Client: The target is Biogenesis of lysosome-related organelles complex 1 subunit 7, from Batrachochytrium dendrobatidis.

Target sequence: MSANHTTTATATNITAGLVDNLVPVLQALDMGVISAVQSQGELHAEMERLAAELQLVSSGLKPPPETDLAAERLIAIRKRMMTLQKKLRTLEDVVYKISSTVEKRAAATQSTQL

Starting minibinder: MKSIIKAIKRIIRQLKSQRDELSDLEDFLDDIDDDDDDDEEFEELAEGLEEVKKEIKKAMRDLEELLEEL

Folding the sequences together gives this model.
Amino acid sequence: MSANHTTTATATNITAGLVDNLVPVLQALDMGVISAVQSQGELHAEMERLAAELQLVSSGLKPPPETDLAAERLIAIRKRMMTLQKKLRTLEDVVYKISSTVEKRAAATQSTQL
Amino acid sequence: MKSIIKAIKRIIRQLKSQRDELSDLEDFLDDIDDDDDDDEEFEELAEGLEEVKKEIKKAMRDLEELLEEL
Repeated sequence: MSANHTTTATATNITAGLVDNLVPVLQALDMGVISAVQSQGELHAEMERLAAELQLVSSGLKPPPETDLAAERLIAIRKRMMTLQKKLRTLEDVVYKISSTVEKRAAATQSTQL
Repeated sequence: MKSIIKAIKRIIRQLKSQRDELSDLEDFLDDIDDDDDDDEEFEELAEGLEEVKKEIKKAMRDLEELLEEL
């Protein structure tokens, strides 16, 4: 009886009972993505500090020969981190859309149940 | 150079923690996703999480390779 009849109907078809359990779950998911975005901010700061330290070493007397390689690798890694941050912000938007859809469905279902 | 190596190791540790967090979110999402191929928003989220995890793994690999050369 509970087999899949409603699982293929629509992308946003969520029942009121499922929504009551799903809202705390979506809040936890949202918190997890927000935490990841905040961690990316901290990583970005660490990468900038690393780049500054590397530049100081490179500008010093007799810089180690691996300094040039490290600087080039770091540029590529920072670019990847920027792409990562962008993807995480997109995920925030997706979670927001899901949460908004679930709230709209809950409101509609509750009106029907009255 | 020593402080640079320490900073790289710290960044790898932070990326590893973030990868693990995202893996927990993927597992969490799998628990609430019941084979609904028409749910575009949940599918978009699952694909996005996998893409972010993939980028984290690539960044970690690049940093680990850099460490080996330092």

Consultant: All structures and outcomes here are a structural model's predictions, plausible but unverified by measurement.

Client: What does L45->M do in the binder's second helix?

Consultant: It is predicted to be harmless, with no gain. L45 rests against the target's V94, V95 and I98. Methionine keeps both valines and trades I98 for L29 and L91, apparently an even hydrophobic exchange. The starting design remains the baseline.

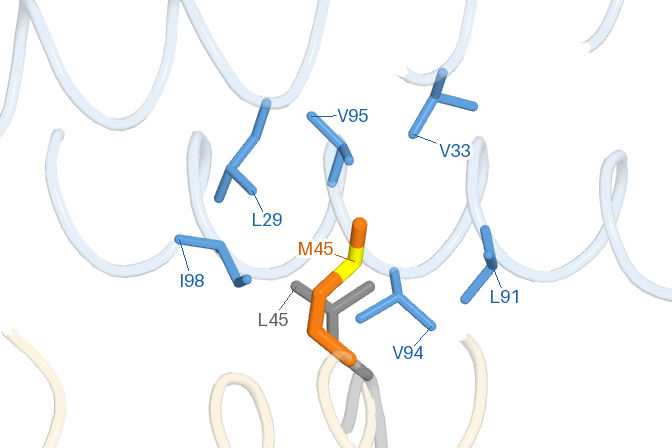
L45->M near the target's L91, V94, V95 and I98, with the old side chain gray, the new one orange and target residues blue. Here and below, any dashes link polar atoms that lie close in one sampled model; the text goes by what most predictions agree on, which may be fewer bonds.

Client: And I4->K, in the first helix?

Consultant: That is predicted to impair binding severely. I4 lies against the target's L50, E53, L54 and V57, and with lysine the binder has no reliable placement. This largely hydrophobic patch probably resists burying a charge, even with a glutamate nearby.

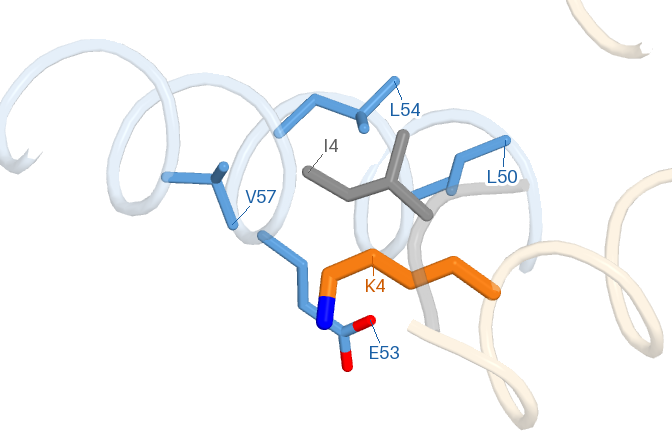
I4->K with the target's L50, E53, L54 and V57.

Client: What about D39->S, in the loop between the helices?

Consultant: The score is essentially unchanged. Neither side chain touches the target consistently, so this charge seems dispensable.

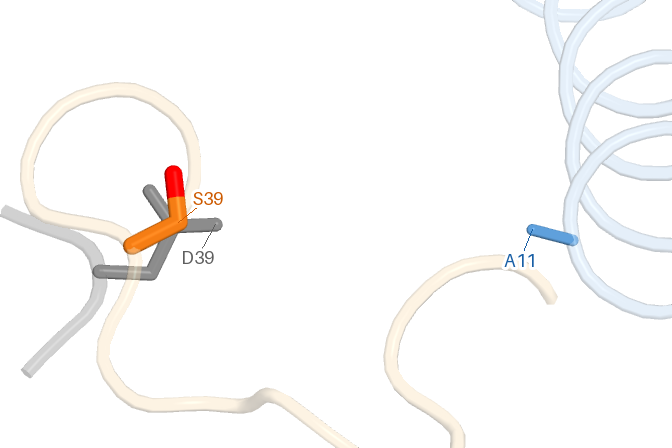
D39->S with the target's A11.

Client: How does F42->Q fare in the second helix?

Consultant: The modelled interface holds its level. F42 leans on the target's I98, which glutamine only grazes, suggesting that this contact contributes little.

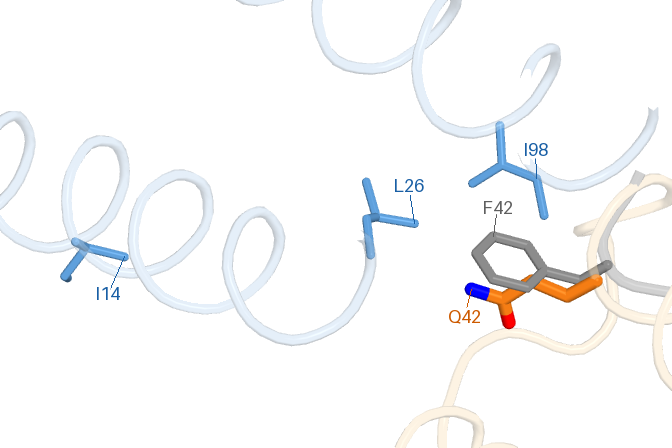
F42->Q with the target's I14, L26 and I98.

Client: And V52->A, further along that helix?

Consultant: Predicted binding is about the same. Valine nestles among the target's L84, K87 and L88, while alanine hardly reaches them. The binder's E51 gains packing against K87, which might compensate.

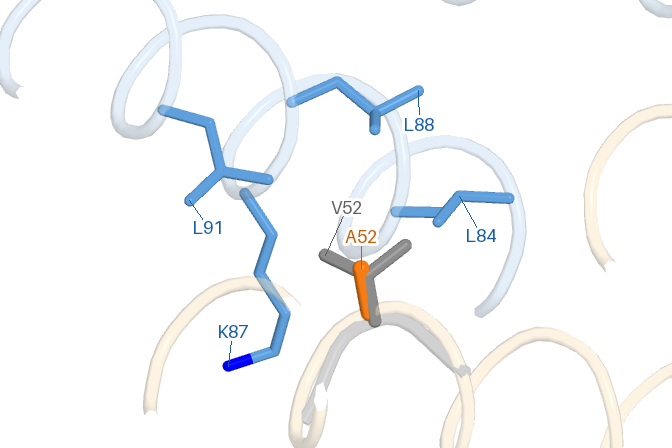
V52->A with the target's L84, K87, L88 and L91.

Client: What happens with E40->R, where the second helix begins?

Consultant: It is predicted to be harmless. The charge reverses, but neither residue has a lasting partner on the target.

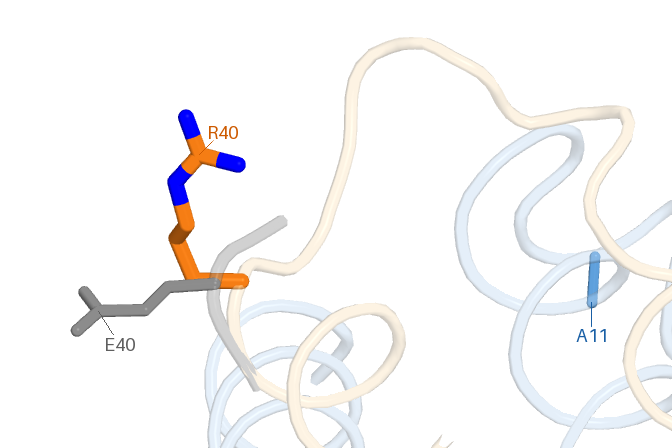
E40->R with the target's A11.

Client: What does the round with F42->V show?

Consultant: It is level with the baseline by the score. Valine keeps the contact with the target's I98, and the binder's D36 gains a salt bridge to the target's R105. As with glutamine, the aromatic ring appears unnecessary.

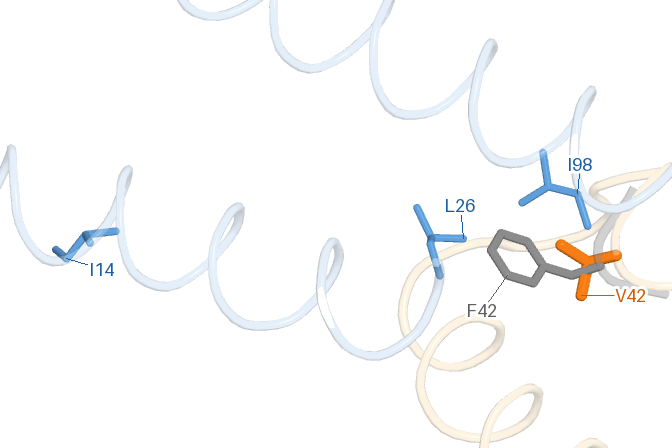
F42->V with the target's I14, L26 and I98.

Client: And D36->G, in the connecting loop?

Consultant: Predicted binding hardly moves. The baseline's aspartate has no stable target contact, and neither does glycine.

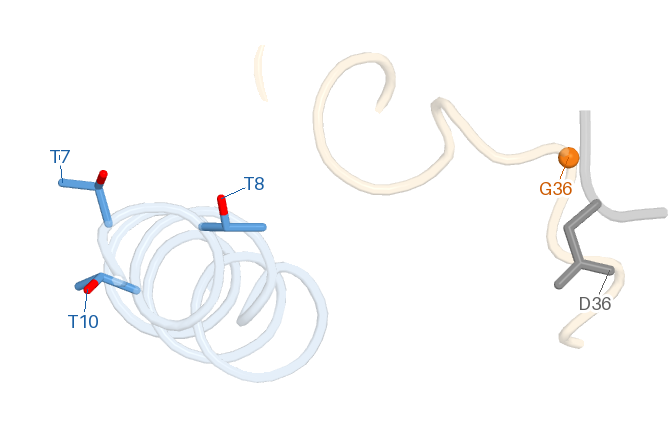
D36->G with the target's T7, T8 and T10.

Client: How about L63->Q, late in the second helix?

Consultant: It is an equally good predicted binder. Glutamine lies against the target's I77 as leucine does, perhaps using the nonpolar part of its side chain. Elsewhere, some contacts form and others lapse.

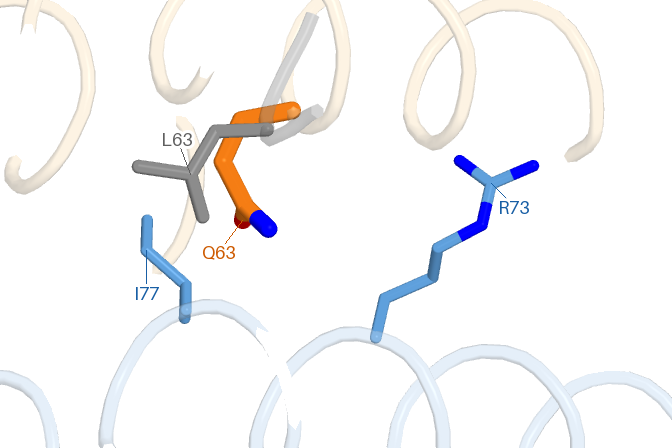
L63->Q with the target's R73 and I77.

Client: What comes of D36->N?

Consultant: The modelled interface neither improves nor deteriorates. Asparagine merely brushes the target's L22, where aspartate has no regular contact. Together with glycine, this suggests a permissive loop position.

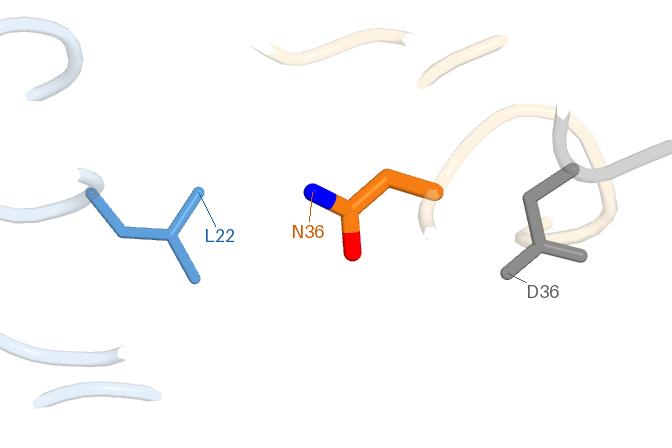
D36->N near the target's L22, with the old binder superimposed on the new pose.

Client: And A59->Y, in the second helix?

Consultant: That makes a poorer predicted binder. Alanine touches the target's R80. Tyrosine spreads across I77, R80, M81 and L84 and hydrogen-bonds to the backbone of R80 and M81. However, the binder's L15 loses the target's M81, its E55 loses K87, and its M1 loses E66. The ring may crowd a closely fitting spot, so added contacts need not help.

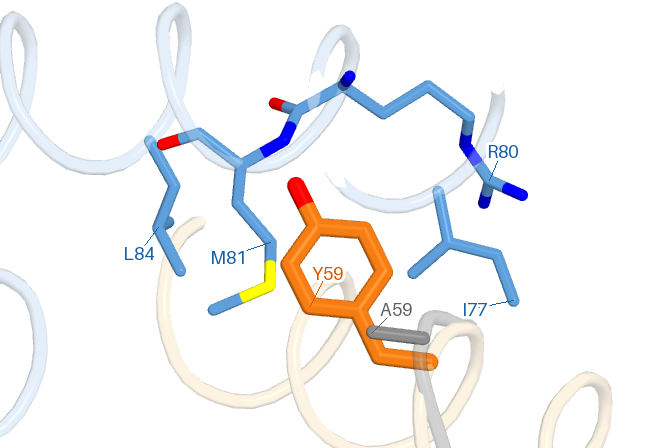
A59->Y with the target's I77, R80, M81 and L84.

Client: What does D34->A do in the loop?

Consultant: It is predicted to be harmless. Neither residue engages the target steadily, so there is probably little to lose.

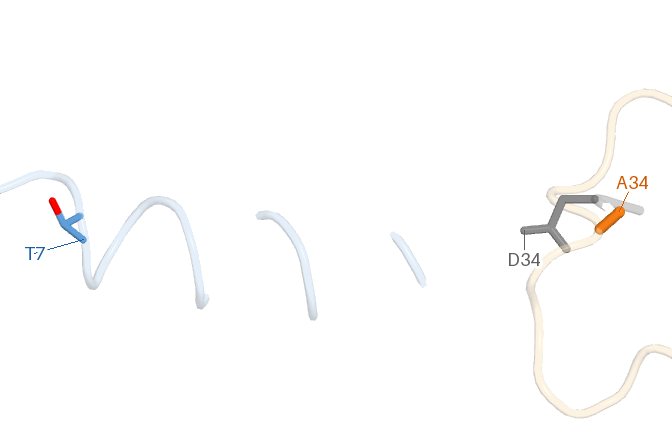
D34->A with the target's T7.

Client: How does E55->K turn out, midway along the second helix?

Consultant: The modelled interface deteriorates sharply. E55 forms a salt bridge with the target's R80 and lies against L84 and K87. Lysine retains only L84, and the binder's A59 also loses R80. The likely cause is replacing an attraction with a positive charge close to the positive R80 and K87.

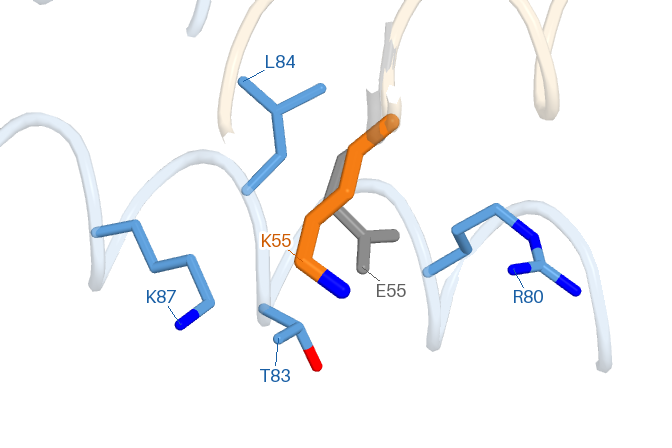
E55->K with the target's R80, T83, L84 and K87.

Client: And E40->K?

Consultant: The score stays about where it was. Like glutamate and arginine, lysine finds no steady target partner here. Charge reversal seems to matter according to what the residue faces.

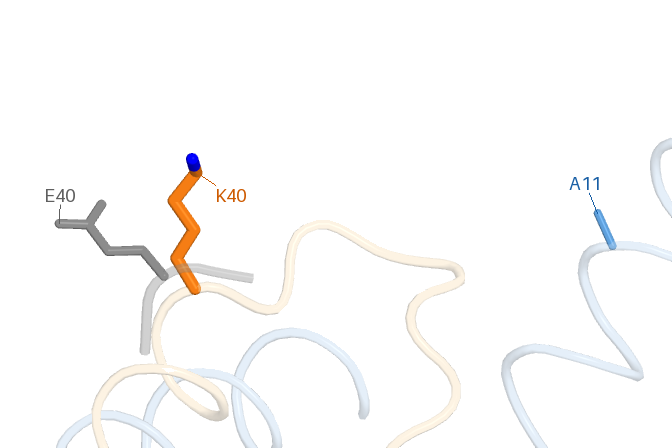
E40->K with the target's A11.

Client: What about S3->R, early in the first helix?

Consultant: It is predicted to be neutral. Serine hydrogen-bonds to the target's E53, while arginine lies against it and forms a salt bridge. One polar link may simply substitute for another. The baseline is still the starting design.

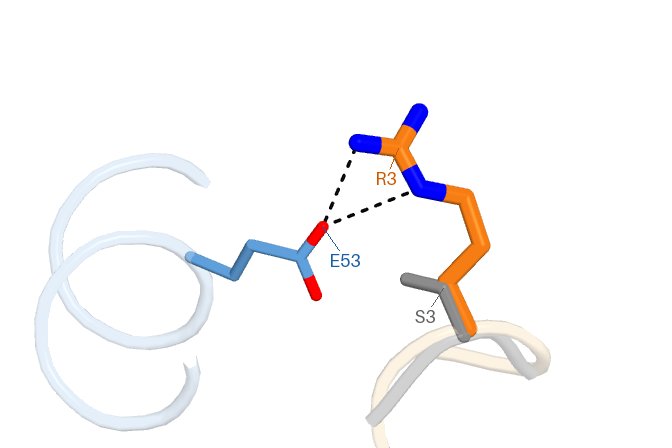
S3->R with the target's E53.

Client: What is the result of L63->F?

Consultant: It is predicted to improve binding, and becomes the new baseline. Leucine reaches only the target's I77, whereas phenylalanine also reaches M47 and L74. The ring plausibly fills hydrophobic space that leucine and glutamine both leave open, outweighing contacts lost by the binder's M1, Q14 and L15.

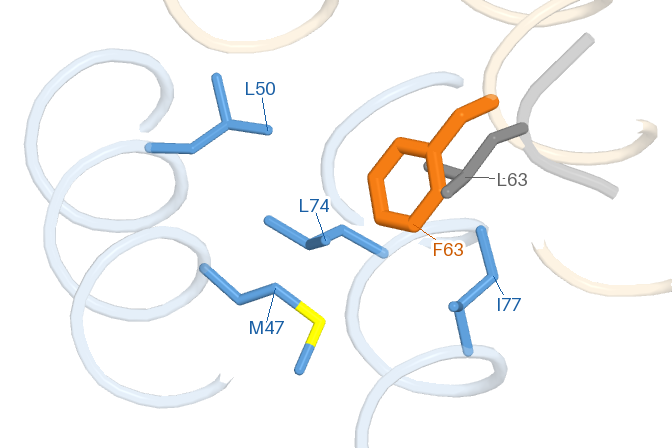
L63->F with the target's M47, L50, L74 and I77.

Client: With F63 in place, what does I32->V do at the end of the first helix?

Consultant: It is inferior to the baseline by the score. Isoleucine touches the target's L22 and V25, but valine, one carbon shorter, keeps only V25. That extra reach seems to matter, so I32 stays.

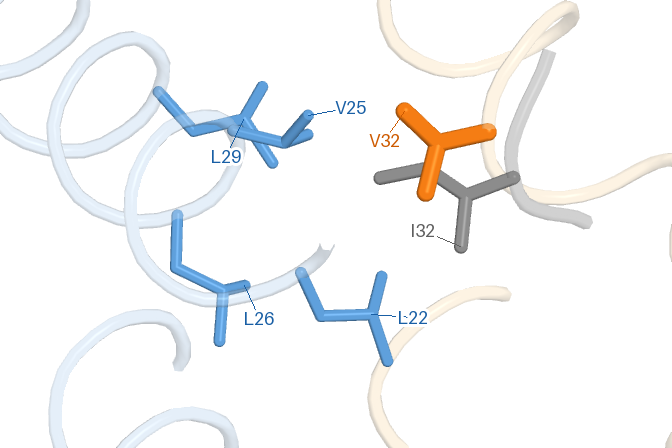
I32->V with the target's L22, V25, L26 and L29.

Client: And Q14->R, in the same helix?

Consultant: It is predicted to be harmful. Glutamine only skims the target's E42, L43 and E46, while arginine forms a salt bridge with E42 and rests on L43. Yet the binder's I11 loses the target's M47, and its F63 loses L74. Those hydrophobic losses may outweigh the new bridge and other gains, so Q14 stays.

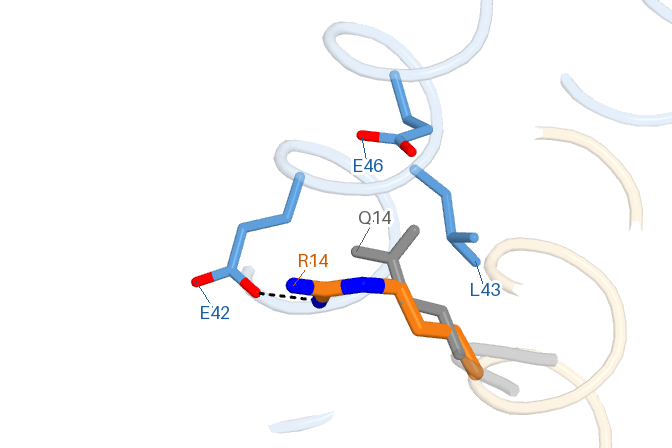
Q14->R with the target's E42, L43 and E46.

Client: How does L66->I fare, near the end of the second helix?

Consultant: It gives a better predicted binder and becomes the baseline. Both residues sit against the target's A70 and R73, and the only other contact change is the binder's I4 losing the target's E53. The contacts don't explain this gain.

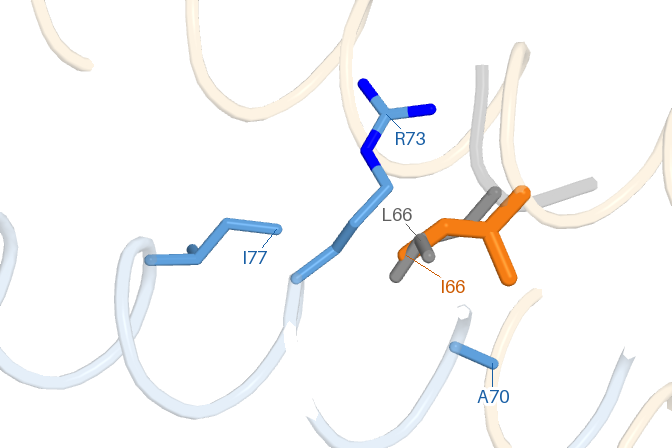
L66->I with the target's A70, R73 and I77.

Client: Which design is best overall?

Consultant: The one carrying L63->F and L66->I. It is far superior to the start by the score, and its interface is predicted with confidence.

Final sequence: MKSIIKAIKRIIRQLKSQRDELSDLEDFLDDIDDDDDDDEEFEELAEGLEEVKKEIKKAMRDFEEILEEL

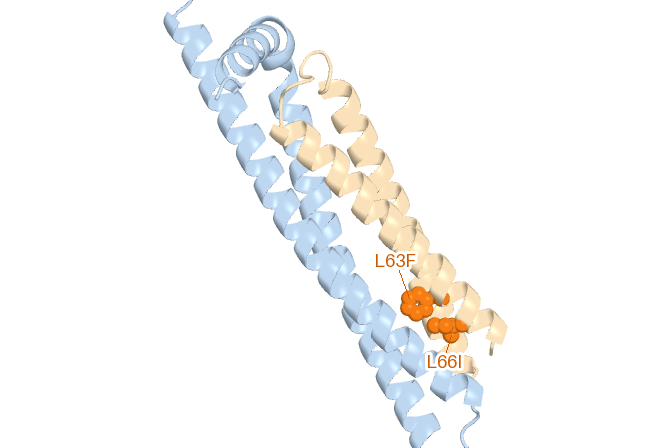
The final complex, with the target pale blue, the binder pale orange and the side chains that differ from the start as orange spheres.

Client: So what does this target want from a binder?

Consultant: The predictions favor two helices presenting well-fitted hydrophobic side chains, flanked by complementary charges. On the first helix, they favor a nonpolar residue at 4 against the target's L50 and L54, and isoleucine over valine at 32 to reach its L22. On the second, they favor a small residue at 59, an acid at 55 facing the target's R80, phenylalanine at 63 against its M47, L74 and I77, and isoleucine at 66.

The modelled interface also uses the binder's I8, I11, L15, L25, F28, L49 and I56 for packing, and Q18 for hydrogen bonds. The binder's R10 pairs with the target's E46, and its E51, D62 and E65 with the target's K87, R80 and R73. No round tests those positions. Binder positions 34, 36, 39 and 40 tolerate every edit tried, as do 3, 42, 45 and 52 despite touching the target.

The predictions argue most strongly against lysine at 4 or 55, and also against tyrosine at 59, valine at 32 and arginine at 14. They favor judging a new hydrogen bond or salt bridge alongside any packing it costs.